# Designing a nanobody against a bacterial antitoxin

The target is a bacterial antitoxin: MRINWQNYISIDPEIHHGEPCISGTRIPVSMIVGSVADGMSFDEIIDSYPQLKKESVQAALAYAADVVRHDVFLPLAG

The starting nanobody, numbered sequentially along its chain: DVQLVESGGGLVQPGGSLRLSCAYSGSIGRFAVMDWYRQAPGKERELVAGISIYSYSYADSTNYADSVKGRFTISRDSAKNTVYLQMNSLKPEDTAVYYCNADAPRRGDFYDYWGQGTQVTVSS

In silico complex, binder last:
Amino acid sequence: MRINWQNYISIDPEIHHGEPCISGTRIPVSMIVGSVADGMSFDEIIDSYPQLKKESVQAALAYAADVVRHDVFLPLAG
Amino acid sequence: DVQLVESGGGLVQPGGSLRLSCAYSGSIGRFAVMDWYRQAPGKERELVAGISIYSYSYADSTNYADSVKGRFTISRDSAKNTVYLQMNSLKPEDTAVYYCNADAPRRGDFYDYWGQGTQVTVSS
């Protein structure tokens, strides 16, 4: 079943100035996605941040995929 | 643990400039928020400027209190592990102890770390 990231991610201006985080934690989505990009497995990420579940990591990736597809317009000339 | 050391404070005339430095030691990990706060005598500590640092970011995200917007600029030099606060057009109201703060990862969570502060005095 595809995870609904809206159930796992929140934005609170009092937490990291509004950085998207896993709900109930101060752990930013960007940090989870970056960990996967660095080659960490889901189990390794959860071992480092035991507040997270497998669903948390899946939600972070689903959120990032949605952002990339819908919300990012980058200048080609940089 | 992260250790923070502020420097660059001092006495300056109104309209003058100062550049504060916050050198950090230890690992701030992949993501951290570093902020400058200030506290004038008898007042609460207040946020002045913040910078979100992320290892994959092309540009850091910055924010400012309304009272300093346009006059102060936060930046960093990752090679020197230092965050700067460039303070221009200084006013007597900017007189305060300025504190560096880091909200950075450590063993499964994020923790606030504080420097000891540096005094800025704006007086004729």

All structures and effects on binding here are computed predictions, not laboratory measurements.

## Round 1: Gly108 to Glu

Mutating Gly108 to Glu in CDR3 leaves predicted binding essentially unchanged, so the parent sequence stays. The backbone hydrogen bond to target Gln51 survives, while the one to target Ser48 disappears, as does binder Arg30's bond to the backbone of target Gly34. Apparently neither lost bond is critical.

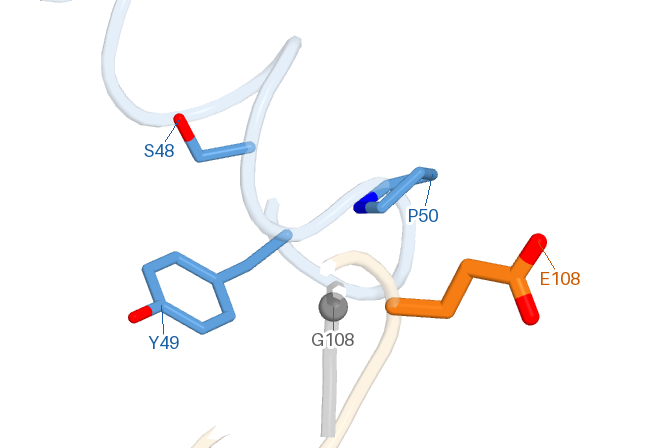
Gly108 to Glu near target Ser48, Tyr49 and Pro50, with the old side chain gray, the new one orange and target residues blue. Throughout, dashed lines are the polar contacts of just the one model drawn; the text follows the consensus of the predictions, so the two can differ.

## Round 2: Arg30 to Gly, Tyr56 to Asn

With Arg30 to Gly in CDR1 and Tyr56 to Asn in CDR2, the predicted effect is negative, and no reliable complex emerges. Arg30 lies along a target helix, hydrogen bonding to Gly34 and Ser35 and forming a salt bridge with Asp38, while Tyr56 rests on target Gly34. Shrinking both probably uncovers this helix, though either could be responsible.

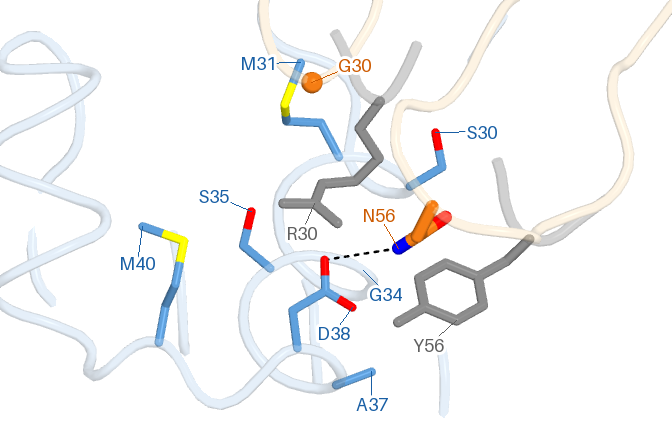
Arg30 to Gly and Tyr56 to Asn near target Gly34, Ser35 and Asp38.

## Round 3: Phe31 to Tyr, Asp103 to Thr

The nanobody carrying Phe31 to Tyr in CDR1 and Asp103 to Thr in CDR3 is predicted to bind more weakly. Its placement is uncertain. Phe31 sits against target His16, Glu19 and Pro28, where an added hydroxyl may not fit, and threonine cannot replace Asp103's salt bridge to target Arg26. These possible costs cannot be separated.

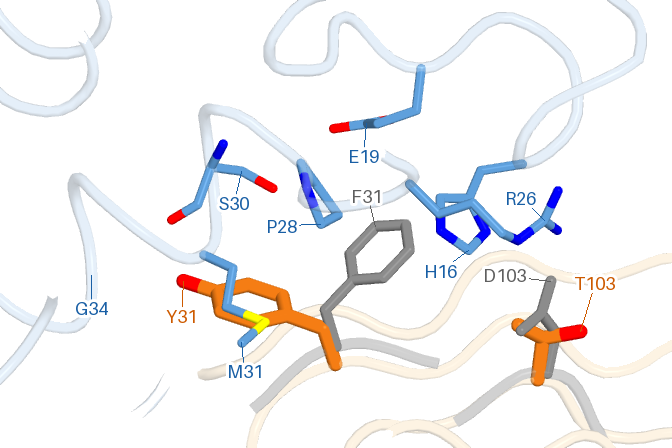
Phe31 to Tyr and Asp103 to Thr, overlaid on the parent's pose, near target His16, Glu19, Arg26 and Pro28.

## Round 4: Val33 to Lys

Changing Val33 to Lys in CDR1 has a negative predicted effect. Valine nestles against target His16, whereas the lysine variant finds no dependable pose. A long, charged side chain likely suits this close contact poorly.

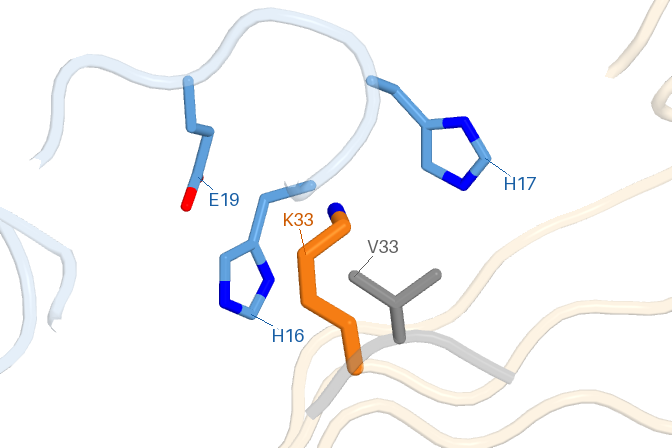
Val33 to Lys near target His16, His17 and Glu19.

## Round 5: Arg30 to His, Tyr54 to Gln

Combining Arg30 to His with Tyr54 to Gln in CDR2 gives weaker predicted binding, with no clear docking arrangement. Histidine is shorter than arginine and mostly neutral, so the salt bridge to target Asp38 is probably lost. Tyr54 only grazes target Ser30, but this pair cannot tell us which mutation matters.

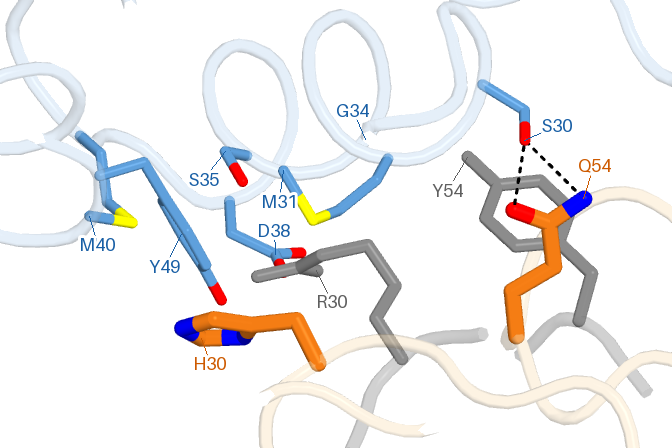
Arg30 to His and Tyr54 to Gln near target Ser30, Ser35 and Asp38.

## Round 6: Arg30 to His, Pro105 to Trp

For Arg30 to His with Pro105 to Trp in CDR3, the predicted effect is positive, and this becomes the parent sequence. Proline only brushes target Tyr49, but tryptophan spreads over target Ile27, Met31 and Tyr49, a hydrophobic patch well suited to its broad ring. His30 retains just a hydrogen bond to target Asp38.

Elsewhere, binder Tyr56 gains target Ala37, Asp103 leaves target His16, and Gly108 loses its bond to target Ser48. The new packing plausibly outweighs the losses, although this round isolates neither mutation.

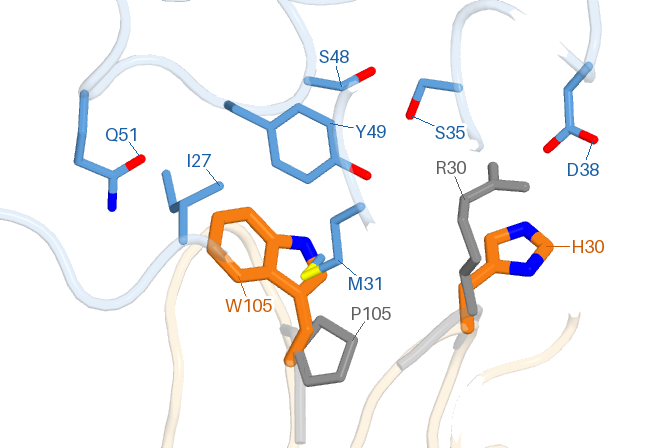
Arg30 to His and Pro105 to Trp near target Ile27, Met31, Asp38 and Tyr49.

## Round 7: Trp105 to His

With Trp105 to His, the design is predicted to bind much more weakly, and its pose is unresolved. Histidine is aromatic too, but smaller and more polar, so it probably covers target Ile27, Met31 and Tyr49 poorly.

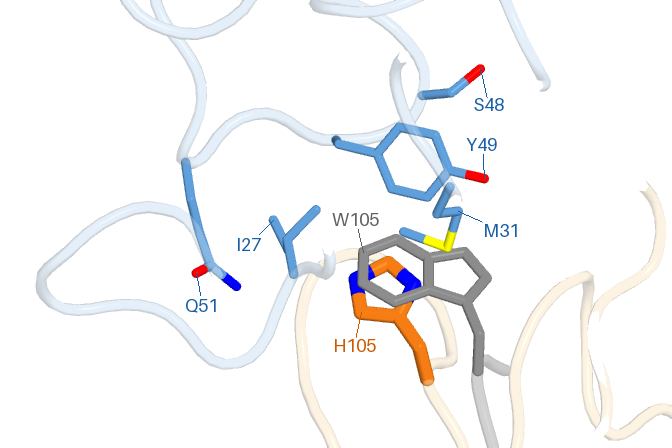
Trp105 to His near target Ile27, Met31 and Tyr49.

## Round 8: Phe31 to Pro

Phe31 to Pro has a strongly negative predicted effect, leaving no trustworthy complex. In this parent, the phenyl ring touches target His16, Glu19, Pro28 and Met31. Proline likely cannot fill that space and may also distort CDR1.

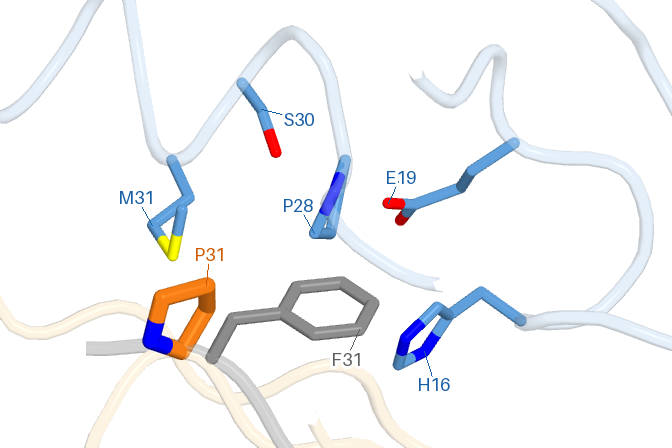
Phe31 to Pro near target His16, Glu19, Pro28 and Met31.

## Round 9: Tyr58 to Asn

Mutating Tyr58 to Asn in CDR2 is about neutral for predicted binding, and the parent sequence is kept. Neither side chain touches the target consistently, which probably explains the tolerance.

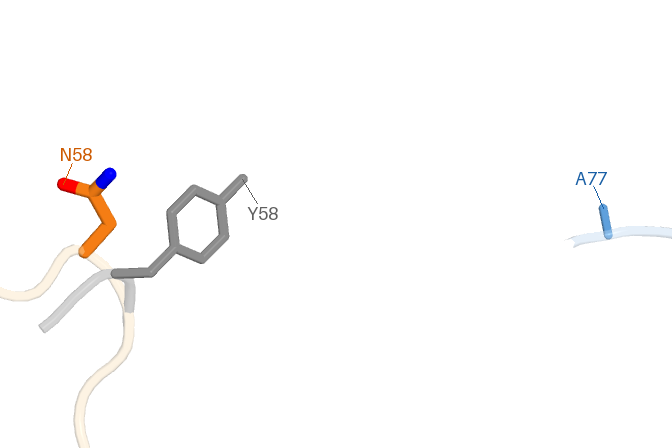
Tyr58 to Asn, shown with target Ala77.

## Round 10: Gly108 to Glu, Phe110 to Leu

Together, Gly108 to Glu and Phe110 to Leu in CDR3 make predicted binding far weaker. No convincing pose remains. In the parent, Gly108's backbone bonds to target Gln51, and Phe110 lies among target His16, Arg26, Pro28 and Met31. Glu108 was tolerated in an earlier parent, so losing the flat phenyl ring is the likelier cause, though leucine is not tested alone.

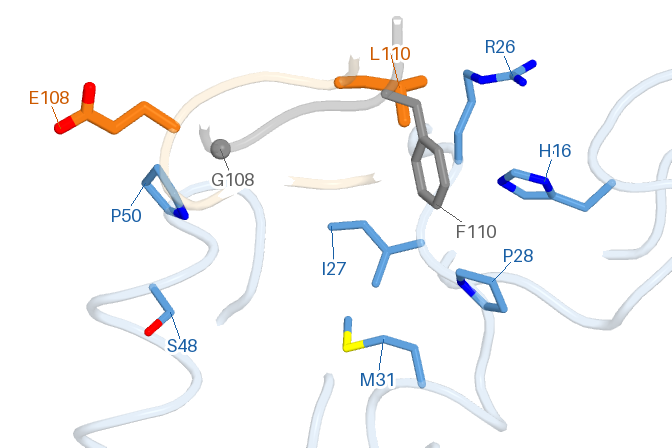
Gly108 to Glu and Phe110 to Leu near target His16, Arg26, Pro28, Met31 and Ser48.

## Round 11: Tyr54 to Lys

The predicted effect of Tyr54 to Lys is strongly negative, with the nanobody's position left in doubt. Tyr54 now leans on target Ser30 and hydrogen bonds to its backbone. Flexible lysine probably cannot reproduce that pairing of a rigid ring and a well-placed hydroxyl, which may also bear on the glutamine in round 5.

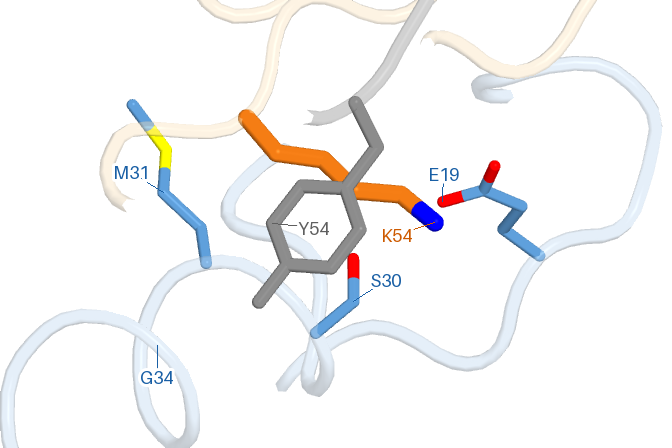
Tyr54 to Lys near target Ser30, Met31 and Gly34.

## Round 12: Trp105 to Pro

Reverting Trp105 to Pro weakens predicted binding, and the docking becomes unreliable. Because His30 stays, this isolates the tryptophan's contribution and supports the idea that covering target Ile27, Met31 and Tyr49 drives the gain in round 6.

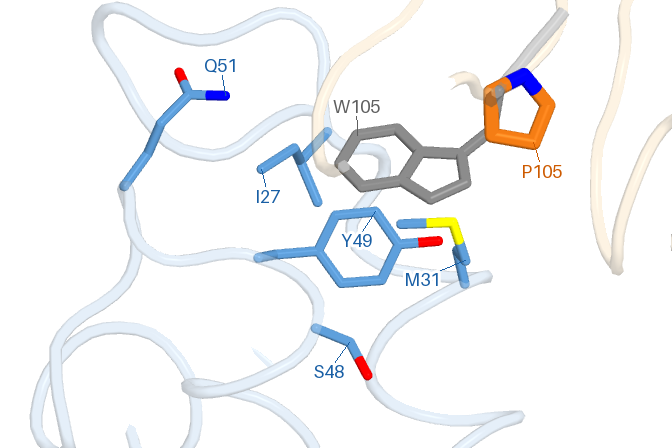
Trp105 to Pro near target Ile27, Met31 and Tyr49.

## Round 13: Phe31 to Leu

The Phe31 to Leu variant is predicted to bind much more weakly and has no settled pose. Leucine keeps the hydrophobic character, so the site around target His16, Glu19, Pro28 and Met31 seems to need phenylalanine's size and flat shape as well.

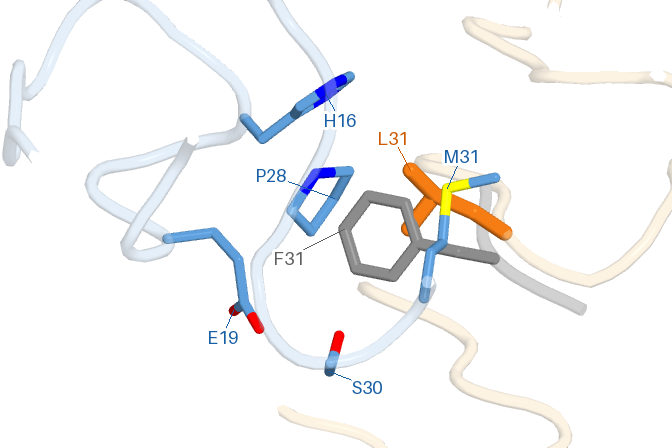
Phe31 to Leu, overlaid on the parent's pose, near target His16, Glu19, Pro28 and Met31.

## Round 14: His30 to Arg, Trp105 to Val

Pairing His30 to Arg with Trp105 to Val gives a negative predicted effect, without a credible binding mode. Arginine could in principle turn the hydrogen bond to target Asp38 back into a salt bridge, but valine is probably too small to span target Ile27, Met31 and Tyr49. That fits the other replacements of Trp105, though both mutations may contribute.

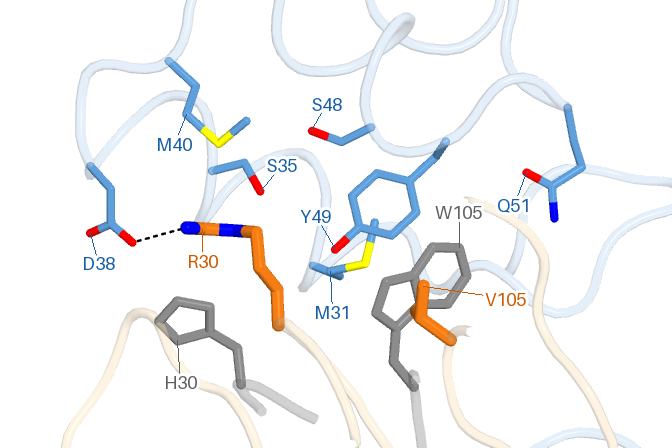
His30 to Arg and Trp105 to Val near target Met31, Asp38 and Tyr49.

## Round 15: Ser52 to Ile

With Ser52 to Ile in CDR2, the nanobody is predicted to bind much more tightly, and this becomes the parent sequence. Serine hardly reaches target His16 and His17, whereas isoleucine presses against target Glu19. Glutamate has a nonpolar stem beneath its charged tip, and the larger side chain may fill a gap beside it.

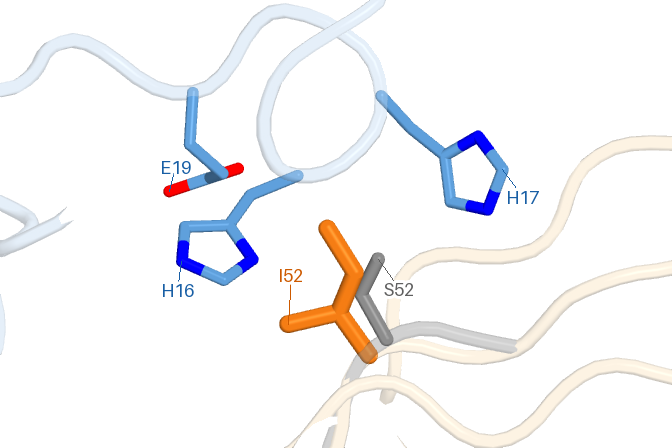
Ser52 to Ile near target His16, His17 and Glu19.

## Round 16: Phe31 to Leu

In the new parent, Phe31 to Leu has a strongly negative predicted effect, and the complex is again poorly defined. Ile52 apparently cannot make up for losing the ring's contacts with target His16, Glu19, Pro28 and Met31.

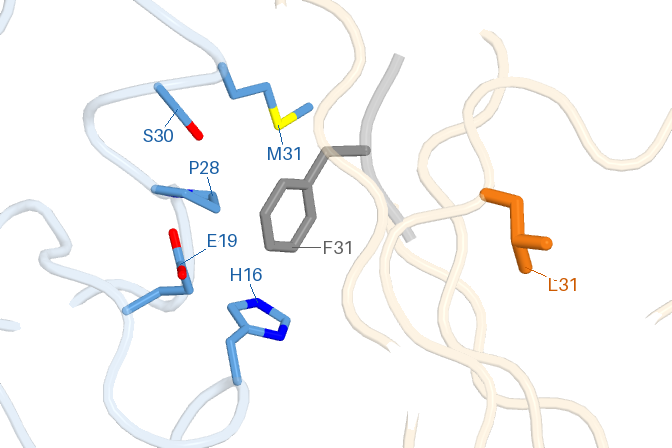
Phe31 to Leu, overlaid on the parent's pose, near target His16, Glu19, Pro28 and Met31.

## Round 17: His30 to Asn

His30 to Asn has a positive predicted effect and is carried forward. The hydrogen bond to target Asp38 goes, and asparagine only skims target Met31, Gly34, Ser35, Asp38 and Tyr49. Meanwhile, binder Tyr58 gains contact with target Pro75. Asparagine's own contacts do not explain the improvement, but a smaller residue may let neighboring loops settle.

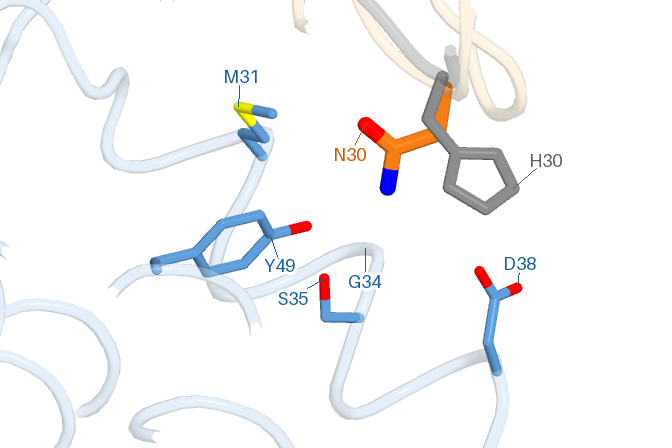
His30 to Asn near target Met31, Gly34, Ser35, Asp38 and Tyr49.

## What this target wants from a binder

The best design overall carries Arg30 to Asn, Ser52 to Ile and Pro105 to Trp: DVQLVESGGGLVQPGGSLRLSCAYSGSIGNFAVMDWYRQAPGKERELVAGIIIYSYSYADSTNYADSVKGRFTISRDSAKNTVYLQMNSLKPEDTAVYYCNADAWRRGDFYDYWGQGTQVTVSS

It is predicted to bind much more tightly than the starting nanobody, although its modelled interface is only moderately confident.

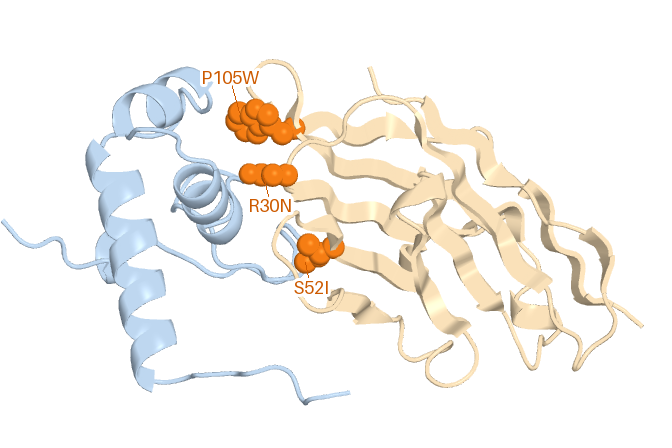
The final complex, with the target pale blue, the binder pale orange and side chains that differ from the start as orange spheres.

The predictions favor well-fitted rings: Trp105 over target Ile27, Met31 and Tyr49, Phe31 against target His16, Glu19, Pro28 and Met31, and Tyr54 bonding to the backbone of target Ser30 and Gly34. They also favor branched, nonpolar side chains at Ile52, beside target Glu19, and Val33, against target His16. At binder position 30, a modest polar residue serves well, and a salt bridge appears unnecessary.

Phe110, Tyr56 and the salt bridge from Asp103 to target Arg26 look worth keeping, though they were only changed in pairs. Binder Asp35, Leu47 and Asn63 meet target His17 but remain untested. Positions 58 and 108 each tolerated a substitution in earlier parents.

The predictions argue against smaller side chains at binder positions 31 and 105, even hydrophobic ones, and against lysine at 33 or 54.